# Minibinder variants against a Protostomia SprT-like domain-containing protein

Target sequence: MQRLPSSLASPEWELIDPTPDPVALFLAYNQQFFWGKLESVIVKWSPQMTSCAGICSYEGRGGLCTISLSAPLLKLRPRKDLVETLLHEMIHAYLFVTQNNRDRDGHGPEFQKHMHRINSEAKINITIYHSFRDEVRHYQTHVWKCNGPCQHTKPFMV

Starting binder: NDDDDDFVYAHNENGIYFVYAGKDGKPKFGKGIKKMSKEQLEELIELFEEDVELFEASDDADDPDNKRIVRMFKALVEVLKEELAKR

All structures and effects on binding described here are computed predictions, not laboratory measurements.

Variant 1. The starting binder, as baseline, receives p.Asp6Asn and p.Phe7Trp. Loop residue Asp6 grazes target Tyr58 and Arg102, while Phe7, in strand 1, pairs its backbone with target Tyr58 and rests against Phe96, Arg102 and Arg104. The variant is predicted to be the weaker binder. Trp7 keeps these contacts and adds target Asp103, and Asn6 stays peripheral, so the contacts do not explain the decline.

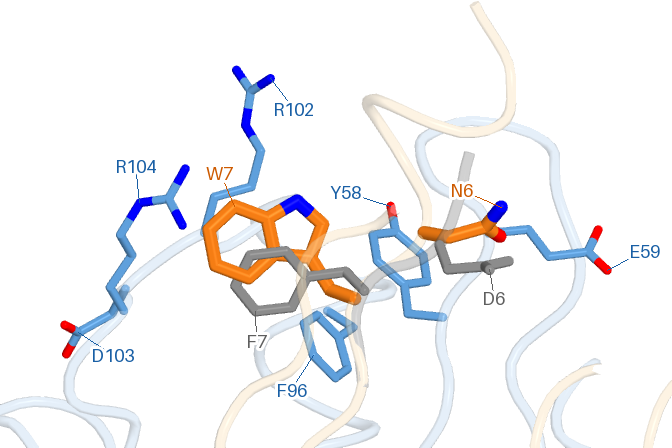
Mutations p.Phe7Trp and p.Asp6Asn near target Tyr58, Phe96 and Arg102, with old side chains gray, new ones orange and target residues blue. These views use one predicted model apiece and draw its polar contacts as dashes; the discussion ignores those that don't recur across predictions.

Variant 2. Mutations p.Glu13Val and p.Asp24Phe alter binder loops. Glu13 makes backbone hydrogen bonds with target Ser131 and Phe132, and Asp24 forms a salt bridge with target Arg104. The predicted consequence is greatly weakened binding. The binder shifts, Val13 only brushes target Ser51 and Cys52, and Phe24 finds no lasting contact. Losing these polar anchors probably loosens the fit.

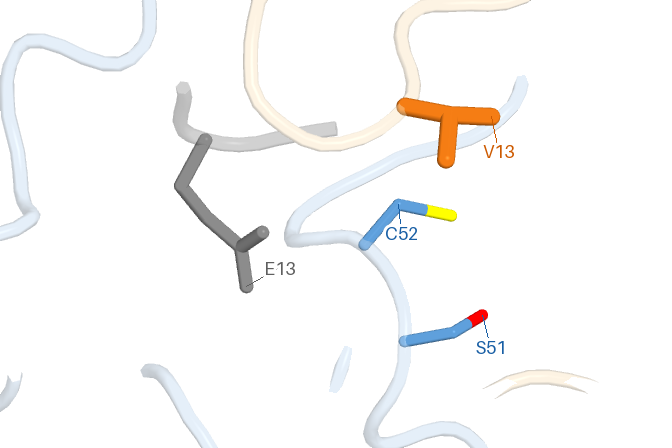
Mutation p.Glu13Val beside target Ser51 and Cys52, with the old binder overlaid on the new pose.

Variant 3. Here p.Phe7Ile replaces the ring lying against target Phe96, and p.Gly15Ile changes a strand 2 glycine that skims target Tyr129, His130 and Ser131. Once both are in the sequence, affinity is expected to be much lower. Neither isoleucine makes much contact, the binder moves, and its backbone pairing with target Tyr58 and Cys56 disappears. Position 7 may need a flat ring, or position 15 may lack room for a side chain.

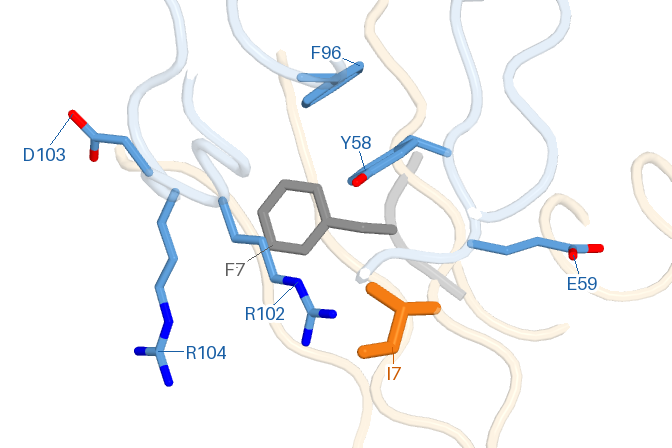
Mutation p.Phe7Ile with target Tyr58, Phe96, Arg102 and Arg104.

Variant 4. This combines p.Tyr9Arg and p.Glu43Ile. Tyr9, in strand 1, pairs with target Cys56, lies against His92, Phe96 and Gly106, and hydrogen-bonds to the Asp103 backbone. Glu43, in helix 1, touches target Trp144. The change sharply decreases predicted affinity. Arg9 retains the tyrosine's contacts and adds a hydrogen bond to target His92, while Ile43 meets target Gln140. The pose shifts and binder Glu13 lets go of target Phe132, which may outweigh the added bond.

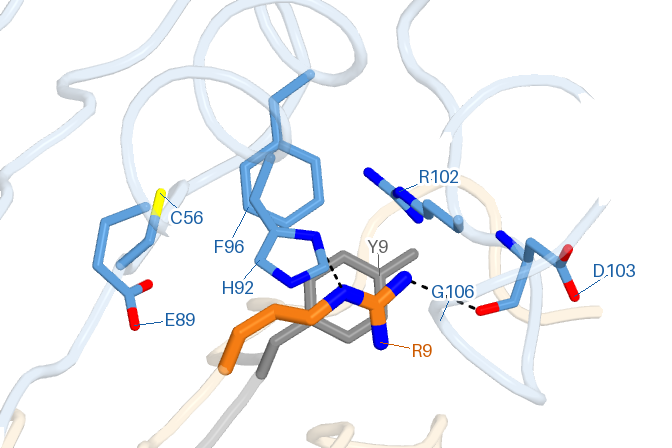
Mutation p.Tyr9Arg among target Cys56, His92, Phe96 and Asp103.

Variant 5. Mutation p.Tyr9Gln replaces the same ring beside target His92 and Phe96, and p.Leu47Met changes a helix 1 residue touching target Trp144. This form is predicted to grip the target far less tightly. Gln9 no longer reaches target Asp103 or Gly106, Met47 lies against target Ser51, and binder His11 loses its hydrogen bond to target Glu89. A flexible polar chain may suit this partly aromatic site poorly, though the methionine could also be responsible.

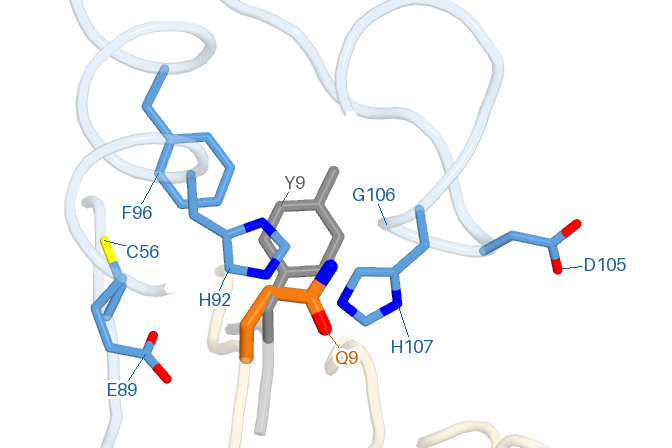
Mutation p.Tyr9Gln with target Cys56, Glu89, His92 and Phe96.

Variant 6. Mutations p.Tyr9Val and p.Asp24Glu change the ring spanning target His92, Phe96 and Gly106 and the acid paired with target Arg104. The variant is predicted to be the stronger binder and becomes the baseline. Val9 keeps only the Cys56 pairing and His92 contact on the target, while Glu24 adds packing to its salt bridge. Binder His11 gains hydrogen bonds to target Gly54 and His92. Valine's preference for strands and glutamate's longer reach could each contribute.

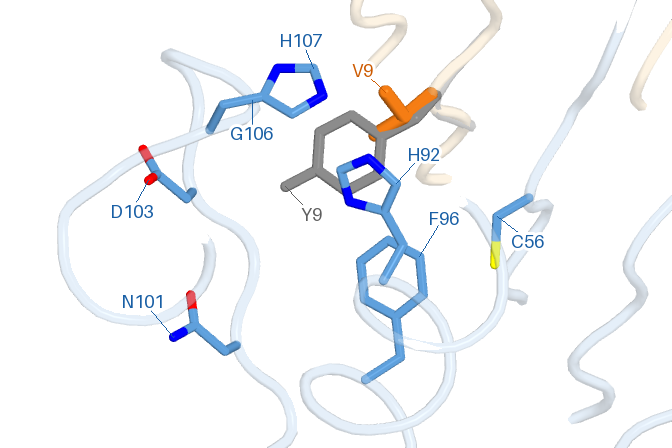
Mutation p.Tyr9Val with target Cys56, His92 and Phe96.

Variant 7. The new baseline receives p.Tyr17Gln and p.Phe55Tyr. Tyr17, in strand 2, hydrogen-bonds to the backbone of target Asp105 and rests on His107 and Tyr129. Phe55, in helix 1, covers target Gln48 and Met49. The modelled consequence is greatly weakened binding. Gln17 and Tyr55 add hydrogen bonds to target His107 and Ser46 respectively, but the Tyr129 contact goes, the pose shifts, and binder His11 unpairs from target Ala53 and Gly54. The new bonds apparently cannot compensate.

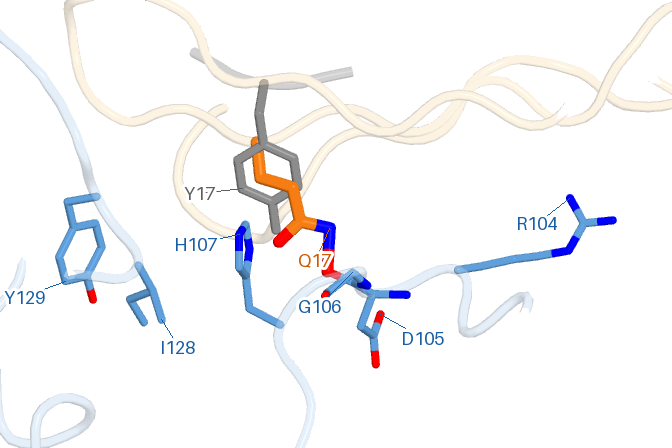
Mutation p.Tyr17Gln with target Asp105, His107 and Tyr129.

Variant 8. Mutation p.Val9Tyr reverts the valine against target His92, and p.Ile16Ser changes a strand 2 residue that just reaches target Tyr129. With both in place, affinity is expected to be lower. Tyr9 recovers its old contacts and Ser16 has no stable partner, while binder Ala21 and Lys28 lose target Arg104 and Asp105 respectively. The large ring may disturb the binder's fit against that target loop, although its effect is not isolated.

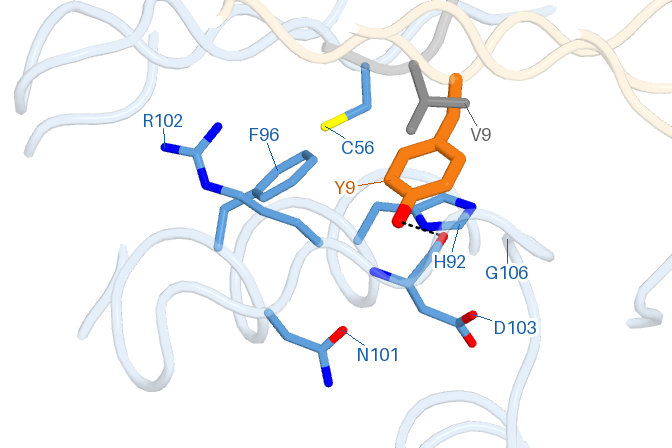
Mutation p.Val9Tyr with target His92, Phe96, Asp103 and Gly106.

Variant 9. Here p.Tyr17Gln, at the ring resting on target His107 and Tyr129, accompanies p.Ile69Tyr, at a helix 2 residue touching target Ile55. The change greatly decreases computed affinity. Tyr69 extends to target Ser57 and hydrogen-bonds to Ser68, but Gln17 gives up target Asp105 and Tyr129. Binder His11 also loses hydrogen bonds to target Gly54 and Glu89, suggesting that Tyr17 helps hold it in position.

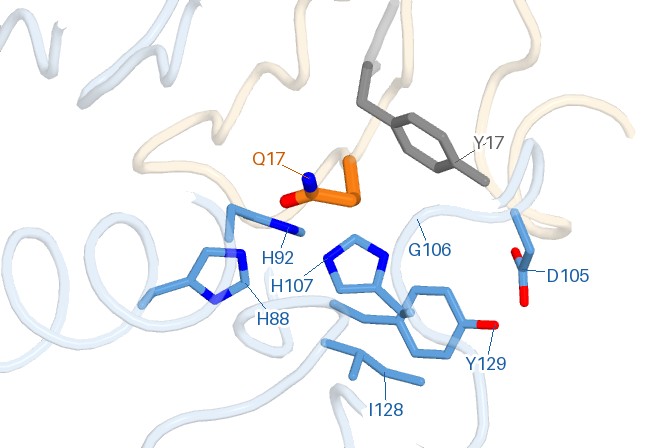
Mutation p.Tyr17Gln with target His88, Asp105, His107 and Tyr129.

Variant 10. Mutation p.Glu13Ile alters the loop residue paired with target Phe132, and p.Tyr17Gln again removes the ring beside target His107. This form is predicted to grip much less tightly. Ile13 keeps its backbone pairing and adds target Ser51, Leu73 and Ser131. Gln17 loses target Asp105, and binder His11 unpairs from target Ala53 and Gly54. Every Gln17 variant so far disturbs His11, which points to the missing tyrosine, although each carries another mutation.

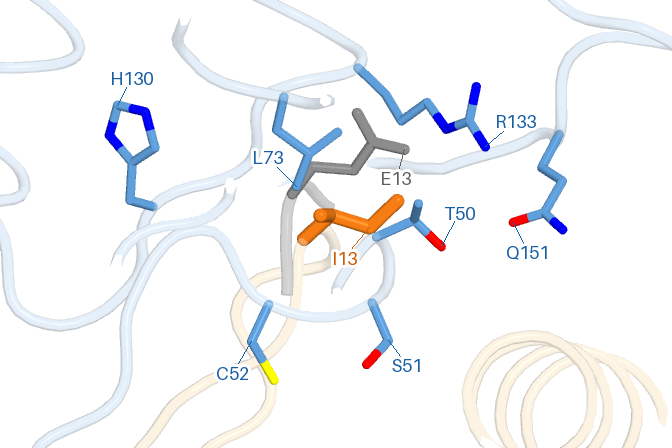
Mutation p.Glu13Ile with target Ser51, Cys52 and Leu73.

Variant 11. This pairs p.Ile16Ser, at the fringe of target Tyr129, with p.Lys28Leu, at a loop lysine salt-bridged to target Asp105. The variant is predicted to be the stronger binder and becomes the baseline. Ser16 makes no persistent contact, and Leu28 leans against target Asp105. Binder Asp5 and Glu24 now engage target Arg102, and His11 rests against target Glu89. Removing a positive charge may help beside this arginine-bearing loop. The serine's share is unknown, but its presence here makes Tyr9 the likelier liability in variant 8.

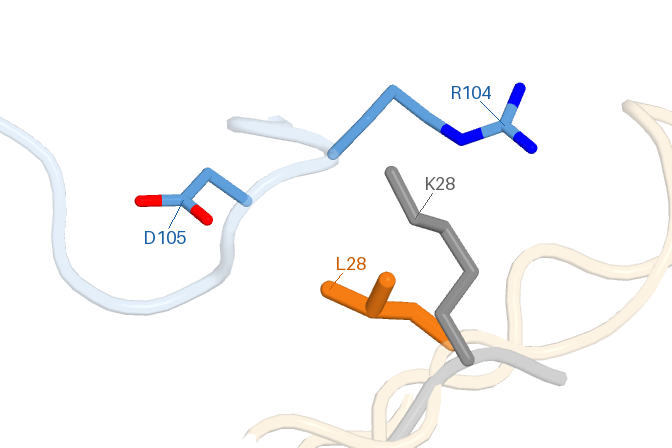
Mutation p.Lys28Leu with target Arg104 and Asp105.

Variant 12. Mutations p.Arg68Lys and p.Ile69Ala shorten neighbors in helix 2. Arg68 hydrogen-bonds to target Ser57 and both packs and pairs its charge with Glu59, while Ile69 touches target Ile55. The predicted consequence is severely weakened binding. Lys68 keeps the polar bonds without the packing, and both Ala69 and binder Ala10 lose target Ile55. Uncovering this hydrophobic side chain is a plausible cause.

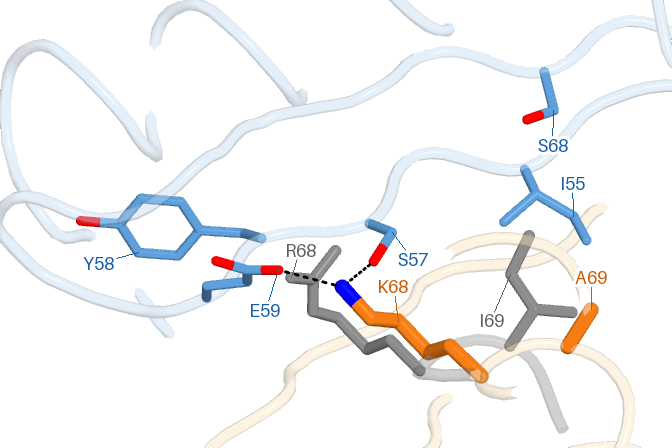
Mutations p.Arg68Lys and p.Ile69Ala with target Ile55, Ser57 and Glu59.

Variant 13. Mutations p.Val8Arg and p.Val9Leu replace strand 1 valines that touch target Ser57 and His92 respectively. Once they are present, affinity is expected to be far lower. The binder shifts: Arg8 reaches target Phe96 and the Asn101 and Asp103 backbones, while Leu9 meets target Ile55 and loses the Cys56 pairing. Each has taken the opposite face of the target strand, suggesting that the strands have slipped out of register.

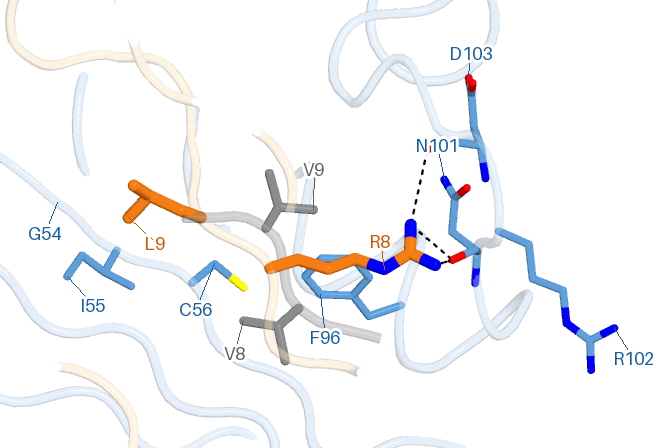
Mutations p.Val8Arg and p.Val9Leu with target Ile55, Cys56, Phe96 and Asp103.

Variant 14. Here p.Val8Leu enlarges the residue against target Ser57, and p.Phe55Val shrinks the one covering target Gln48 and Met49. The change markedly decreases predicted affinity. Leu8 touches target Ile55 instead, Val55 scarcely reaches target Gln48, and binder His11 loses some of its hold on target Gly54 and Glu89. Lost aromatic cover, a poorer strand fit, or both could be responsible.

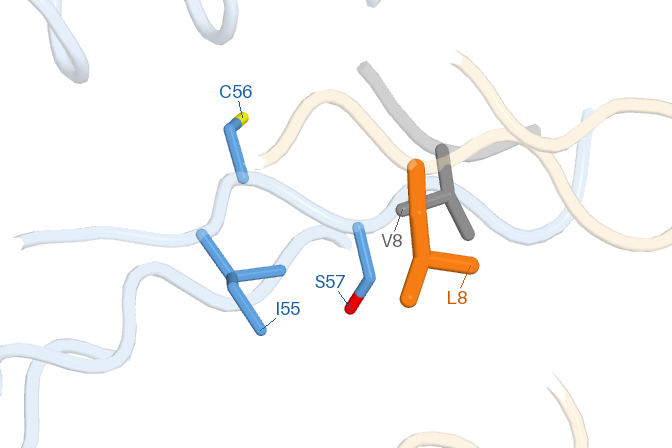
Mutation p.Val8Leu with target Ile55, Cys56 and Ser57.

Variant 15. Mutation p.Val9Tyr, beside target His92, is combined with p.Arg68Leu, at the partner of target Ser57 and Glu59. This form is modelled to grip far less tightly. Leu68 cannot supply the arginine's polar bonds and makes only glancing contact. Tyr9 regains its wider footprint, but binder Glu24 loses its salt bridges to target Arg102 and Arg104. As in variant 8, the ring coincides with a poorer hold on this loop, so both mutations may contribute.

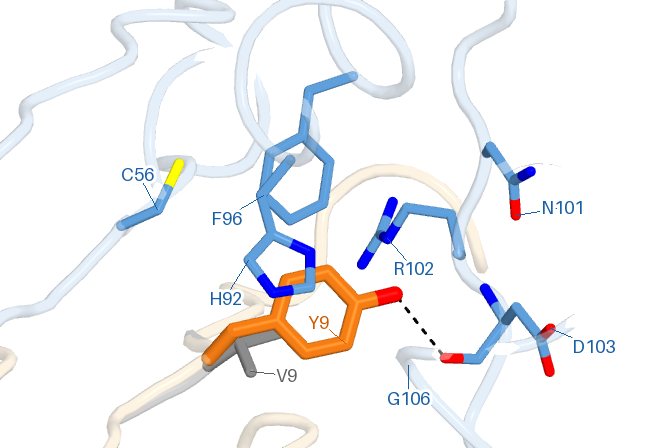
Mutation p.Val9Tyr with target His92, Phe96, Arg102 and Asp103.

Variant 16. This combines p.His11Tyr and p.Asp51Thr. His11, in strand 1, pairs with target Ala53 and Gly54 and hydrogen-bonds to His88, Glu89, His92 and His107. Asp51, in helix 1, hydrogen-bonds to target Thr50 and Ser51. The variant is predicted to be much the weaker binder. Its placement is too uncertain to assign contacts. Tyrosine may be too large for the histidine cluster, and threonine too short to replace the carboxylate.

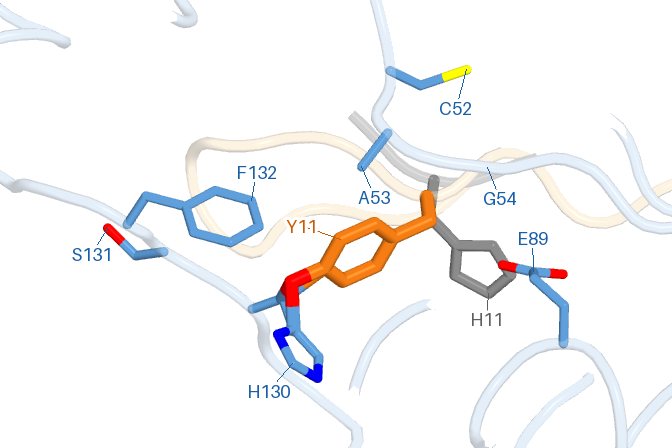
Mutation p.His11Tyr near target Ala53, Gly54 and Glu89.

The best design overall is variant 11, carrying p.Tyr9Val, p.Ile16Ser, p.Asp24Glu and p.Lys28Leu. It is predicted to bind far better than the starting binder, with a confidently modelled interface.

Final binder: NDDDDDFVVAHNENGSYFVYAGKEGKPLFGKGIKKMSKEQLEELIELFEEDVELFEASDDADDPDNKRIVRMFKALVEVLKEELAKR

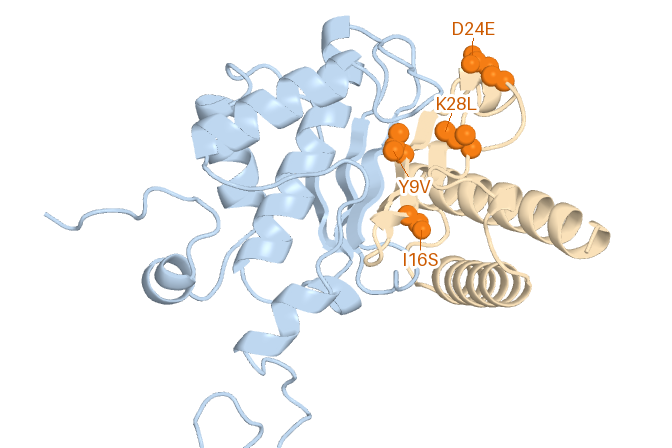
The final complex, with the target pale blue, the binder pale orange and side chains that differ from the start as orange spheres.

The predictions favor a binder strand paired along target Ala53 to Tyr58, with phenylalanine at position 7, compact valines at 8 and 9, and histidine at 11 facing target His88, Glu89, His92 and His107. Binder Tyr17 appears to support this arrangement, while Glu13 and Gly15 add backbone bonds to target His130 through Phe132. Opposite the target loop from Arg102 to Asp105, the models favor glutamate at 24 and uncharged leucine at 28.

On the binder's helices, the preferred side chains are aspartate at 51 for target Thr50 and Ser51, phenylalanine at 55 over Gln48 and Met49, arginine at 68 for Ser57 and Glu59, and isoleucine at 69 over Ile55. Because mutations come in pairs, these individual preferences are inferences. The predictions argue against long or bulky residues at 8 and 9, removing the rings at 7, 17 or 55, and adding peripheral contacts at the expense of strand pairing or the His11 network.